The target is a bacterial aldehyde-activating protein. Its binding site spans several strands and the neighbouring loops and helices, where exposed aliphatic and aromatic side chains lie among polar and charged ones.

Target sequence: MKGSCACGNIQYELKDKFLIANYCHCSTCRKVHGAAFGTFGHAKAEAFQWIQGEESLIGYRSSEGNVRNFCQICGSNMPSVFAEINYVRIPLATLDDDPETKPVVHLYVKSKVPWFEIADTLPQYPEVVDLREWV

Starting nanobody (VHH) sequence: EVQLVESGGRLVRTGGSLRLSCAASGLTIGFFMASWFRQAPGKEREVVADIILENNRIWHADFVKGRFTISRDNAKNTVYLQMNSLKPEDTAVYYCARMHFTSDYLYLHWGQGTQVTVSS

This is the structural model for those sequences.
């Protein structure tokens, strides 16, 4: 599946399915996307490649160890690649093809904007998944 | 704080089998993936296998596919690596890790590692 920035200068490809996908309602995700929430797909970096325009990426360190990439021309949020751990995080809205994997969970709902209402039946977490509840 | 403790590493013969365990204790909030990595002396650390903790979807690196299997026991908060048909090239320190997903930081916690030695 292929994706691009709004101006088309940056293009990328993912040659495999996402492992999992989610909505994120945290304030940083809302602000960097300019939207009520962010959407992310999680995949193996070995399946990911930049097709063109990688030189136009500009990074924003939103927290320790987390660099968010943008197109320096149009500002679109772009994939973050963590090659050392074979991992890539992709903003789903930048895909030009329909991914098979859909978001399965809402994270950071405690920071959801009051003017947007979640209408689906997916699990909602105030912050992140509490894995102790699965024991 | 999260503590990850690997166990089960030892000396085995070529063609042998071994099961590694990774027990997690403390708060495990926010982890969505568990992983096994390995590092041979003088080599870069490489990912061996992953499991998505929400849906148990797994991935194995090509160099171990068909020989190694990642699994988990939710009741024990433990992740396993079953290693079959071991080769001398599998000699390494094996680490378990958990990937933490947050709004602002993607983050791994690492265990201390367990040594696996495969003799010819």
């Amino acid at each position: 599946m292929k994706g691009s920035c709004a101006c088309g200068n940056i293009q990328y490809e993912l040659k495999d399915k996402f492992l999992i996908a989610n909505y994120c309602h945290c304030s940083t995700c809302r602000k960097v996307h300019g939207a009520a929430f962010g959407t992310f797909g999680h995949a193996k970096a070995e399946a990911f490649q930049w097709i063109q325009g990688e030189e136009s990426l500009i990074g924003y360190r939103s927290s320790e160890g987390n660099v968010r990439n943008f197109c320096q021309i149009c500002g679109s949020n772009m994939p973050s690649v963590f090659a050392e751990i074979n991992y890539v995080r992709i903003p789903l809205a930048t895909l030009d093809d329909d991914p098979e994997t859909k978001p399965v969970v809402h994270l950071y709902v405690k920071s959801k904007v009051p003017w947007f209402e979640i209408a689906d039946t997916l699990p909602q977490y105030p912050e992140v998944v509490d894995l102790r509840e699965w024991v | 704080e999260v503590q990850l403790v690997e166990s089960g590493g030892r000396l085995v013969r070529t063609g042998g089998s071994l099961r590694l365990s990774c027990a997690a204790s403390g708060l495990t909030i926010g982890f969505f993936m568990a992983s096994w990595f390995r590092q041979a002396p003088g080599k870069e650390r490489e990912v061996v296998a992953d499991i998505i903790l929400e849906n148990n979807r797994i991935w194995h690196a090509d160099f171990v596919k068909g020989r190694f299997t990642i699994s988990r026991d939710n009741a024990k908060n433990t992740v396993y690596l079953q290693m079959n048909s071991l080769k001398p090239e599998d000699t390494a320190v094996y680490y378990c890790a958990r990937m933490h997903f947050t709004s602002d930081y993607l983050y791994l916690h690492w265990g201390q590692g367990t040594q696996v030695t495969v003799s010819s």

Residues are numbered sequentially along each chain, not by an antibody scheme. Every structure and effect described here came from computational prediction, not from measurement.

The first design made two swaps in the binder's CDR2, Asp50 to Asn and Trp59 to Phe. Asp50 had formed a salt bridge with target Lys44, while Trp59 lay against target Lys44 and Glu46. With both swaps, predicted engagement was severely impaired. No reliable pose emerged, but losing a charge and shrinking a ring may have loosened the hold around the same lysine.

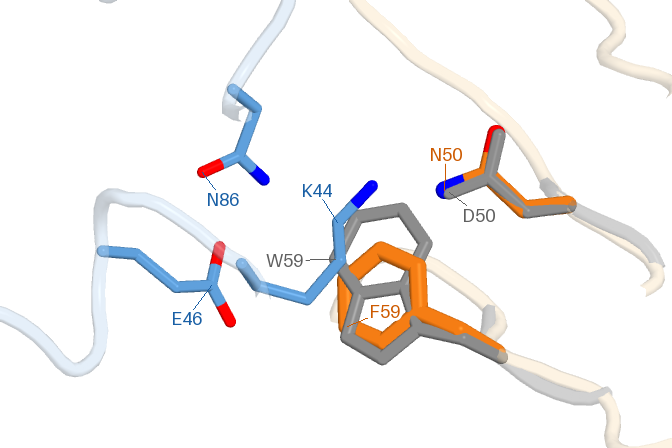
Asp50 to Asn and Trp59 to Phe laid onto the earlier pose, with old side chains gray, new ones orange, and target Lys44, Glu46 and Asn86 blue. Here and below, any dashes link polar atoms that lie close in one sampled model; the description keeps to bonds found in a majority of the models.

The next design changed Thr102 to Phe in CDR3, where the threonine had only grazed target Tyr108 and Val128. Once the swap was in, predicted affinity was about unchanged, and it was not kept. The ring settled against Tyr108, but binder Ile52 lost target Ile20 and binder Met99 lost target Ile85, perhaps cancelling any benefit.

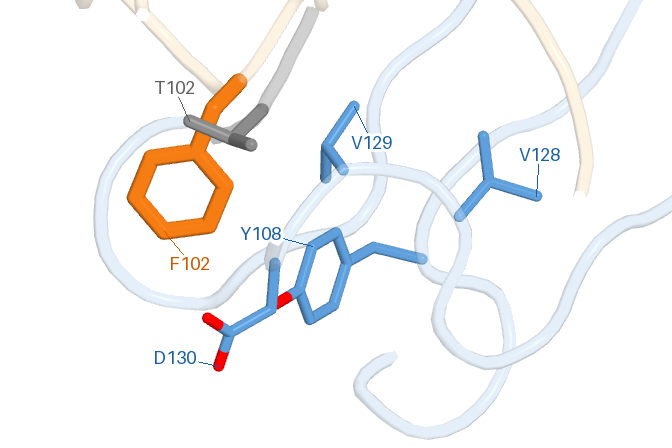
Thr102 to Phe, with target Tyr108, Val128, Val129 and Asp130.

Ile29 to Ser in CDR1 was paired with Phe101 to Thr in CDR3. Ile29 had rested on target Val128 and Asp130, and Phe101 on target Asn22, His42 and Leu107. Carrying both, the binder was predicted to bind far worse than the running best and could not be placed with confidence. Replacing two hydrophobic side chains with small polar ones probably removed too much buried surface.

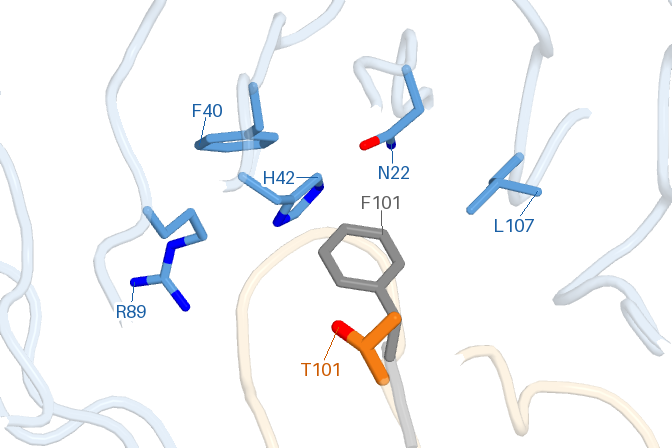
Phe101 to Thr, with target Asn22, Phe40, His42, Arg89 and Leu107.

Another design combined Leu53 to Asn with Phe101 to Trp. Leu53, in CDR2, had touched the target's helical Leu131 and Trp134, while Phe101 occupied the patch around target His42. Modelled engagement was impaired, and the pose was uncertain. Asparagine may have suited its greasy neighbours poorly, or tryptophan may have been too bulky; the pairing left both possibilities open.

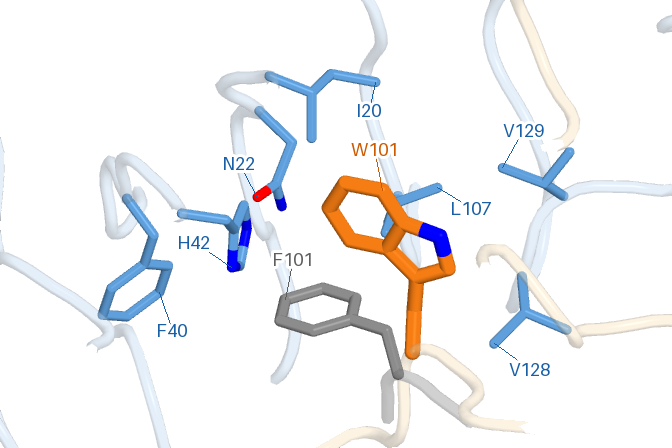
Phe101 to Trp, with target Ile20, Asn22, Phe40, His42 and Leu107.

Arg57 to Asp reversed a charge in CDR2. The arginine had hydrogen-bonded to the backbone of target Phe18 and leaned on target Leu19. With aspartate in place, expected affinity was much lower. There was no dependable pose, but a short carboxylate can neither donate a hydrogen bond nor match arginine's reach, which plausibly accounted for the drop.

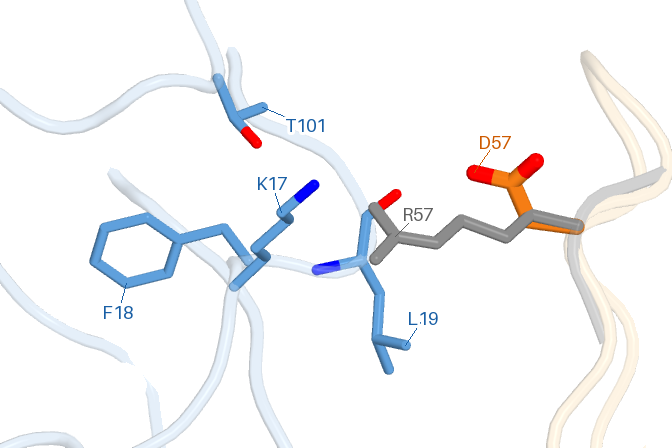
Arg57 to Asp laid onto the earlier pose, with target Lys17, Phe18, Leu19 and Thr101.

Two CDR3 swaps followed, Phe101 to Gly and Tyr105 to Thr. Phe101 had covered target Asn22, His42 and Leu107, and Tyr105 had met target Asn66. This binder was computed to bind far worse than the running best, and its placement was unresolved. Removing two rings from one loop likely cost both packing and shape, though their shares could not be separated.

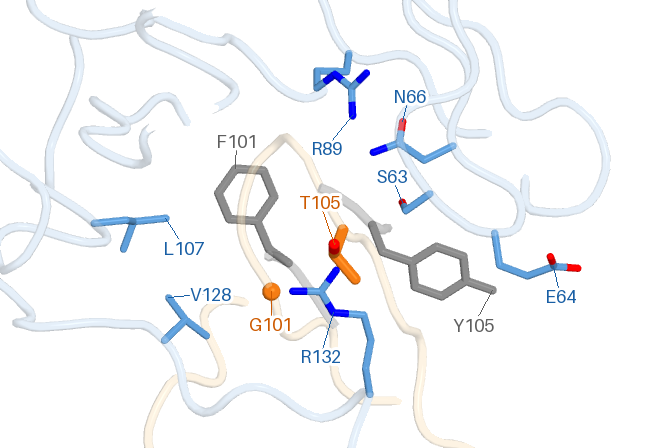
Phe101 to Gly and Tyr105 to Thr, with target Ser63, Glu64, Asn66, Arg89 and Leu107.

Leu53 to Ile came next, together with Tyr105 to Ala. The leucine had contacted target Leu131 and Trp134, and the tyrosine target Asn66. When the binder took on this pair, predicted engagement weakened. Ile53 retained only Leu131, and Ala105 merely brushed target Ser63, Glu64 and Asn66, so thinner packing at either position could have been responsible.

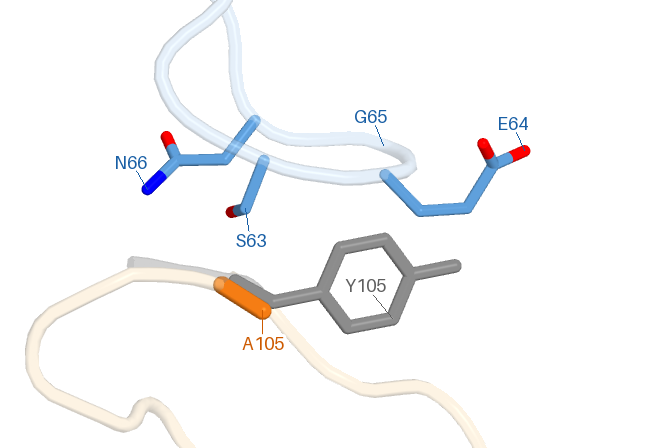
Tyr105 to Ala, with target Ser63, Glu64, Gly65 and Asn66.

Met99 to Leu was then combined with Tyr105 to Arg. In CDR3, Met99 had lain against target Ile85 and Tyr87, and Tyr105 against target Asn66. Once both were in the sequence, computed affinity was much lower. With no trustworthy pose, contacts could not explain why, and the starting nanobody remained the running best.

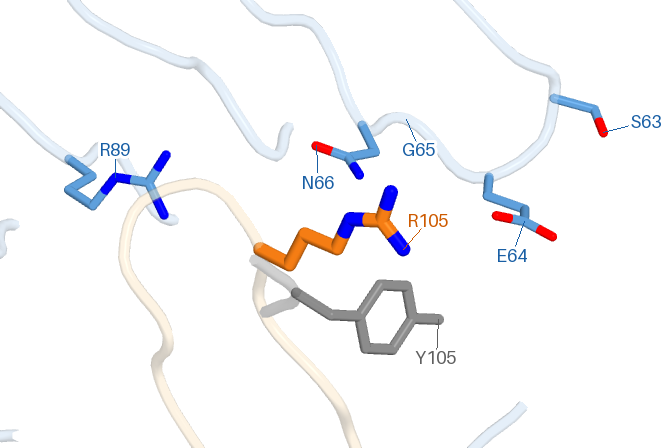
Tyr105 to Arg, with target Ser63, Glu64, Gly65, Asn66 and Arg89.

The following design joined Thr102 to Gly with Tyr105 to Pro. Thr102 had skimmed target Tyr108 and Val128, while Tyr105 had rested on target Asn66. Carrying these swaps, the binder was predicted to bind better than the running best, and both were carried forward.

The new residues made only light contact, Gly102 with target Asn22, Cys24, Cys29 and His42, and Pro105 with target Ser63 and Asn66. Elsewhere, binder Asn55, Trp59 and Asp104 gained hydrogen bonds to the target's Leu19 backbone, Glu46 and Ser63, respectively. Some contacts were lost, including the backbone bond from binder Gly30 to target Val129. Glycine frees a backbone and proline restricts it, so a reshaped CDR3 may have reseated the binder.

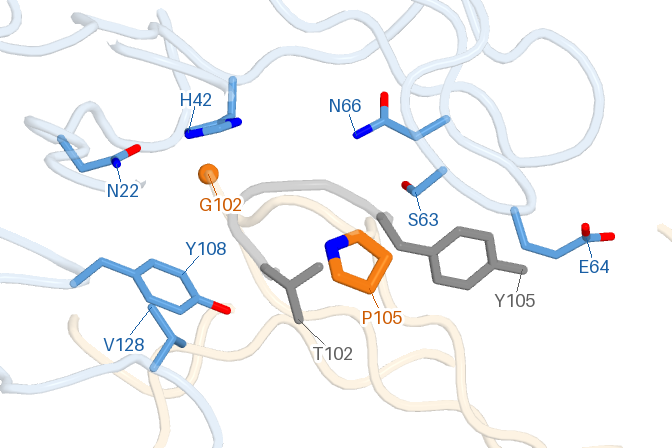
Thr102 to Gly and Tyr105 to Pro, with target Asn22, His42, Ser63, Asn66, Tyr108 and Val128.

On this background, Phe31 to Arg altered a CDR1 residue that sat against target Ile20, Asn22, Val105 and Leu107. With the swap, modelled engagement was impaired. Arg31 touched and hydrogen-bonded to target Tyr125, while binder Trp59 lost its hold on target Glu46. The new polar contact apparently did not repay uncovering a largely hydrophobic patch.

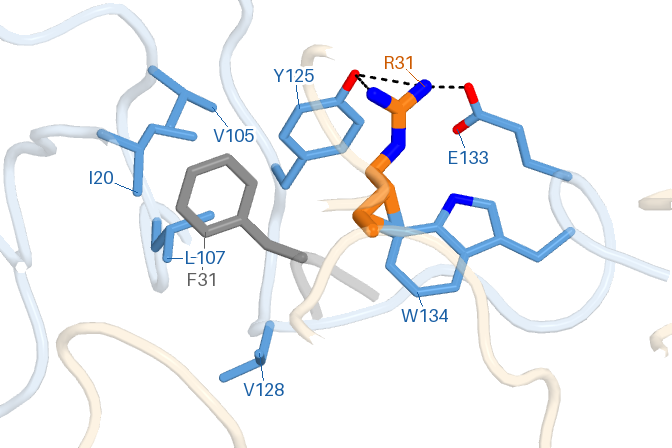
Phe31 to Arg, with target Ile20, Val105, Leu107 and Tyr125.

Phe101 to Leu was tried alone. In the running best, this CDR3 ring contacted target Ile20, His42 and Tyr87. Once leucine was in, predicted affinity was higher, and the swap was kept. Leu101 still met His42 and Tyr87, and binder Asn55 now reached Ile20, although binder Leu106 lost its packing against target Asn66. A smaller side chain that remained hydrophobic may have let the neighbouring loop settle closer.

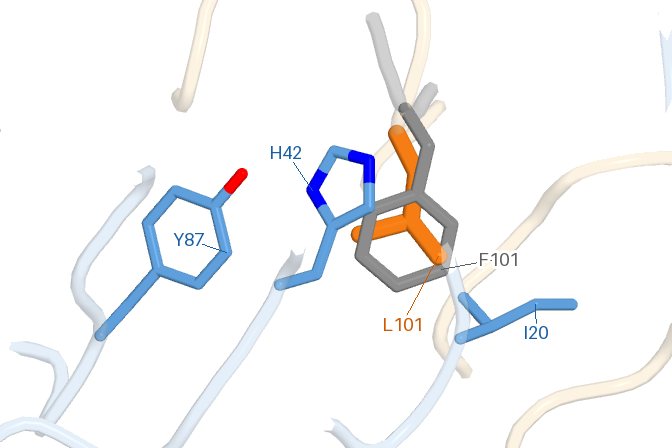
Phe101 to Leu, with target Ile20, His42 and Tyr87.

Leu101 to Ile then moved the branch point of the side chain lying on target His42 and Tyr87. Carrying isoleucine, the binder was expected to bind worse than the running best, so leucine stayed. Ile101 touched target Ile20 and His42 but no longer Tyr87, and binder Asn55 lost Ile20. Like phenylalanine, it may have competed with Asn55 for that surface, suggesting that shape mattered as well as hydrophobicity.

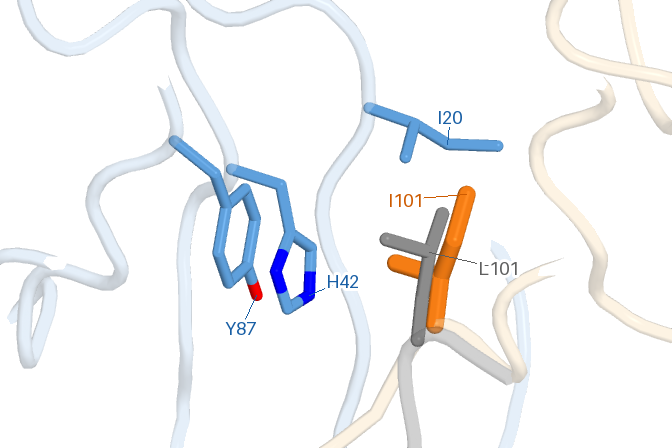
Leu101 to Ile, with target Ile20, His42 and Tyr87.

Back in CDR1, Phe31 to Asn replaced the ring lying across target Ile20, Asn22, His42, Val105 and Leu107. With this swap, predicted engagement was greatly impaired. Asn31 found no stable partner, and binder Asn55 again left target Ile20. Together with the arginine result, this suggested that the patch needed a large nonpolar cover.

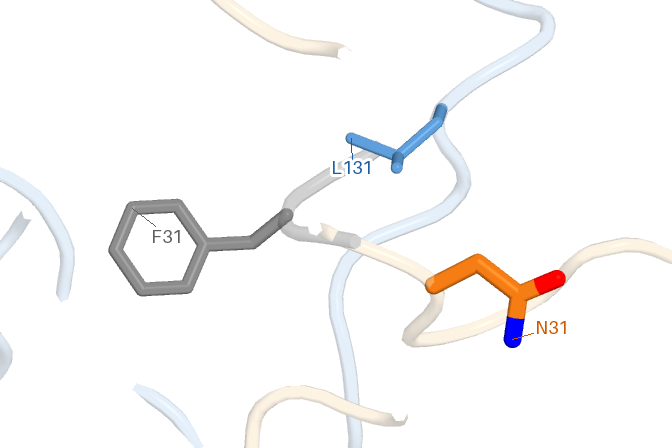
Phe31 to Asn, with the old binder laid onto the new pose and target Leu131 drawn.

Pro105 to Tyr restored the original residue where proline now contacted target Gly65, Asn66, Phe82 and Tyr87. With tyrosine back, computed affinity was about unchanged, and proline was retained. Tyr105 leaned on target Ser63, while binder Asp104 traded its hydrogen bond to Ser63 for contact with target Thr28. This tolerance hinted that Gly102 mattered more in the earlier pair, although position 101 had changed in between.

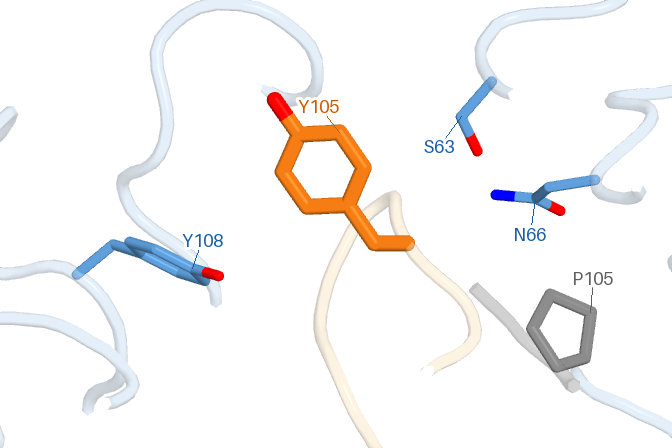
Pro105 to Tyr, with the old binder laid onto the new pose and target Ser63, Asn66 and Tyr108 drawn.

Met99 to Ile changed a residue near the base of CDR3 that by then rested on target Tyr87. Carrying it, the binder was predicted to bind better than the running best, and the swap was kept. Ile99 only grazed target Ile85, but binder Leu101 gained a backbone hydrogen bond to target Arg89, while binder Asp104 lost its bond to target Ser63. Direct packing did not explain the gain; the β-branched residue may instead have steadied a favorable loop shape.

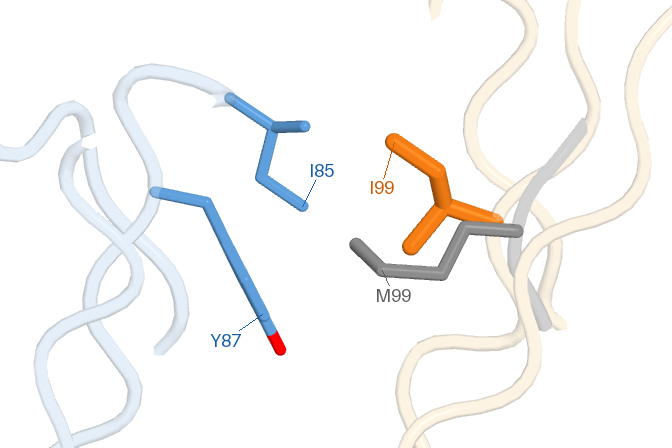
Met99 to Ile, with target Ile85 and Tyr87.

That design was the best overall, combining Met99 to Ile, Phe101 to Leu, Thr102 to Gly and Tyr105 to Pro. Its interface was confidently modelled, and its predicted binding was far better than that of the start.

Final sequence: EVQLVESGGRLVRTGGSLRLSCAASGLTIGFFMASWFRQAPGKEREVVADIILENNRIWHADFVKGRFTISRDNAKNTVYLQMNSLKPEDTAVYYCARIHLGSDPLYLHWGQGTQVTVSS

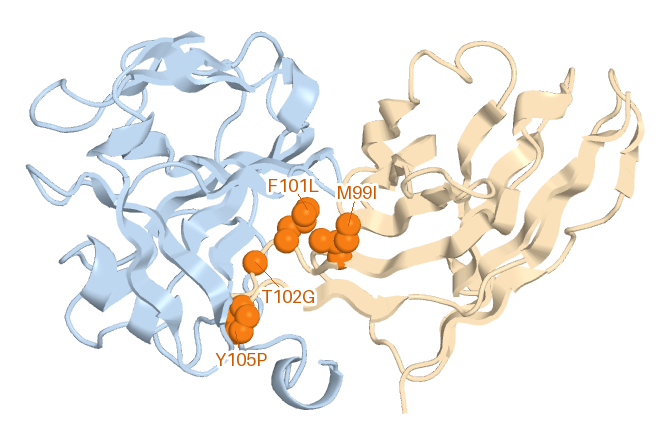
The whole final complex, with the target pale blue, the binder pale orange and the side chains that differ from the start as orange spheres.

For this target, the predictions favored hydrophobic cover over the strands: a large nonpolar side chain like binder Phe31 on target Ile20, Val105 and Leu107, and leucine at binder position 101 on target His42 and Tyr87. Around that centre, the best model kept salt bridges from binder Asp50 to target Lys44 and from binder Asp104 to target Arg68. Binder Trp59 lay on target Lys44 and Glu46, and binder Ile52, Asn55 and Arg57 gathered around target Leu19. Binder Phe37, Val47 and Leu106, which were never varied, met target Ile85, Asn86 and Phe82.

In CDR3, the predictions favored isoleucine at 99 and probably glycine at 102, seemingly for loop shape, and accepted either proline or tyrosine at 105. They argued against polar residues at binder position 31, aspartate at 57 and isoleucine at 101. On the weaker evidence of paired swaps, they also discouraged very small or very large residues at 101, and giving up Asp50 and Trp59 together.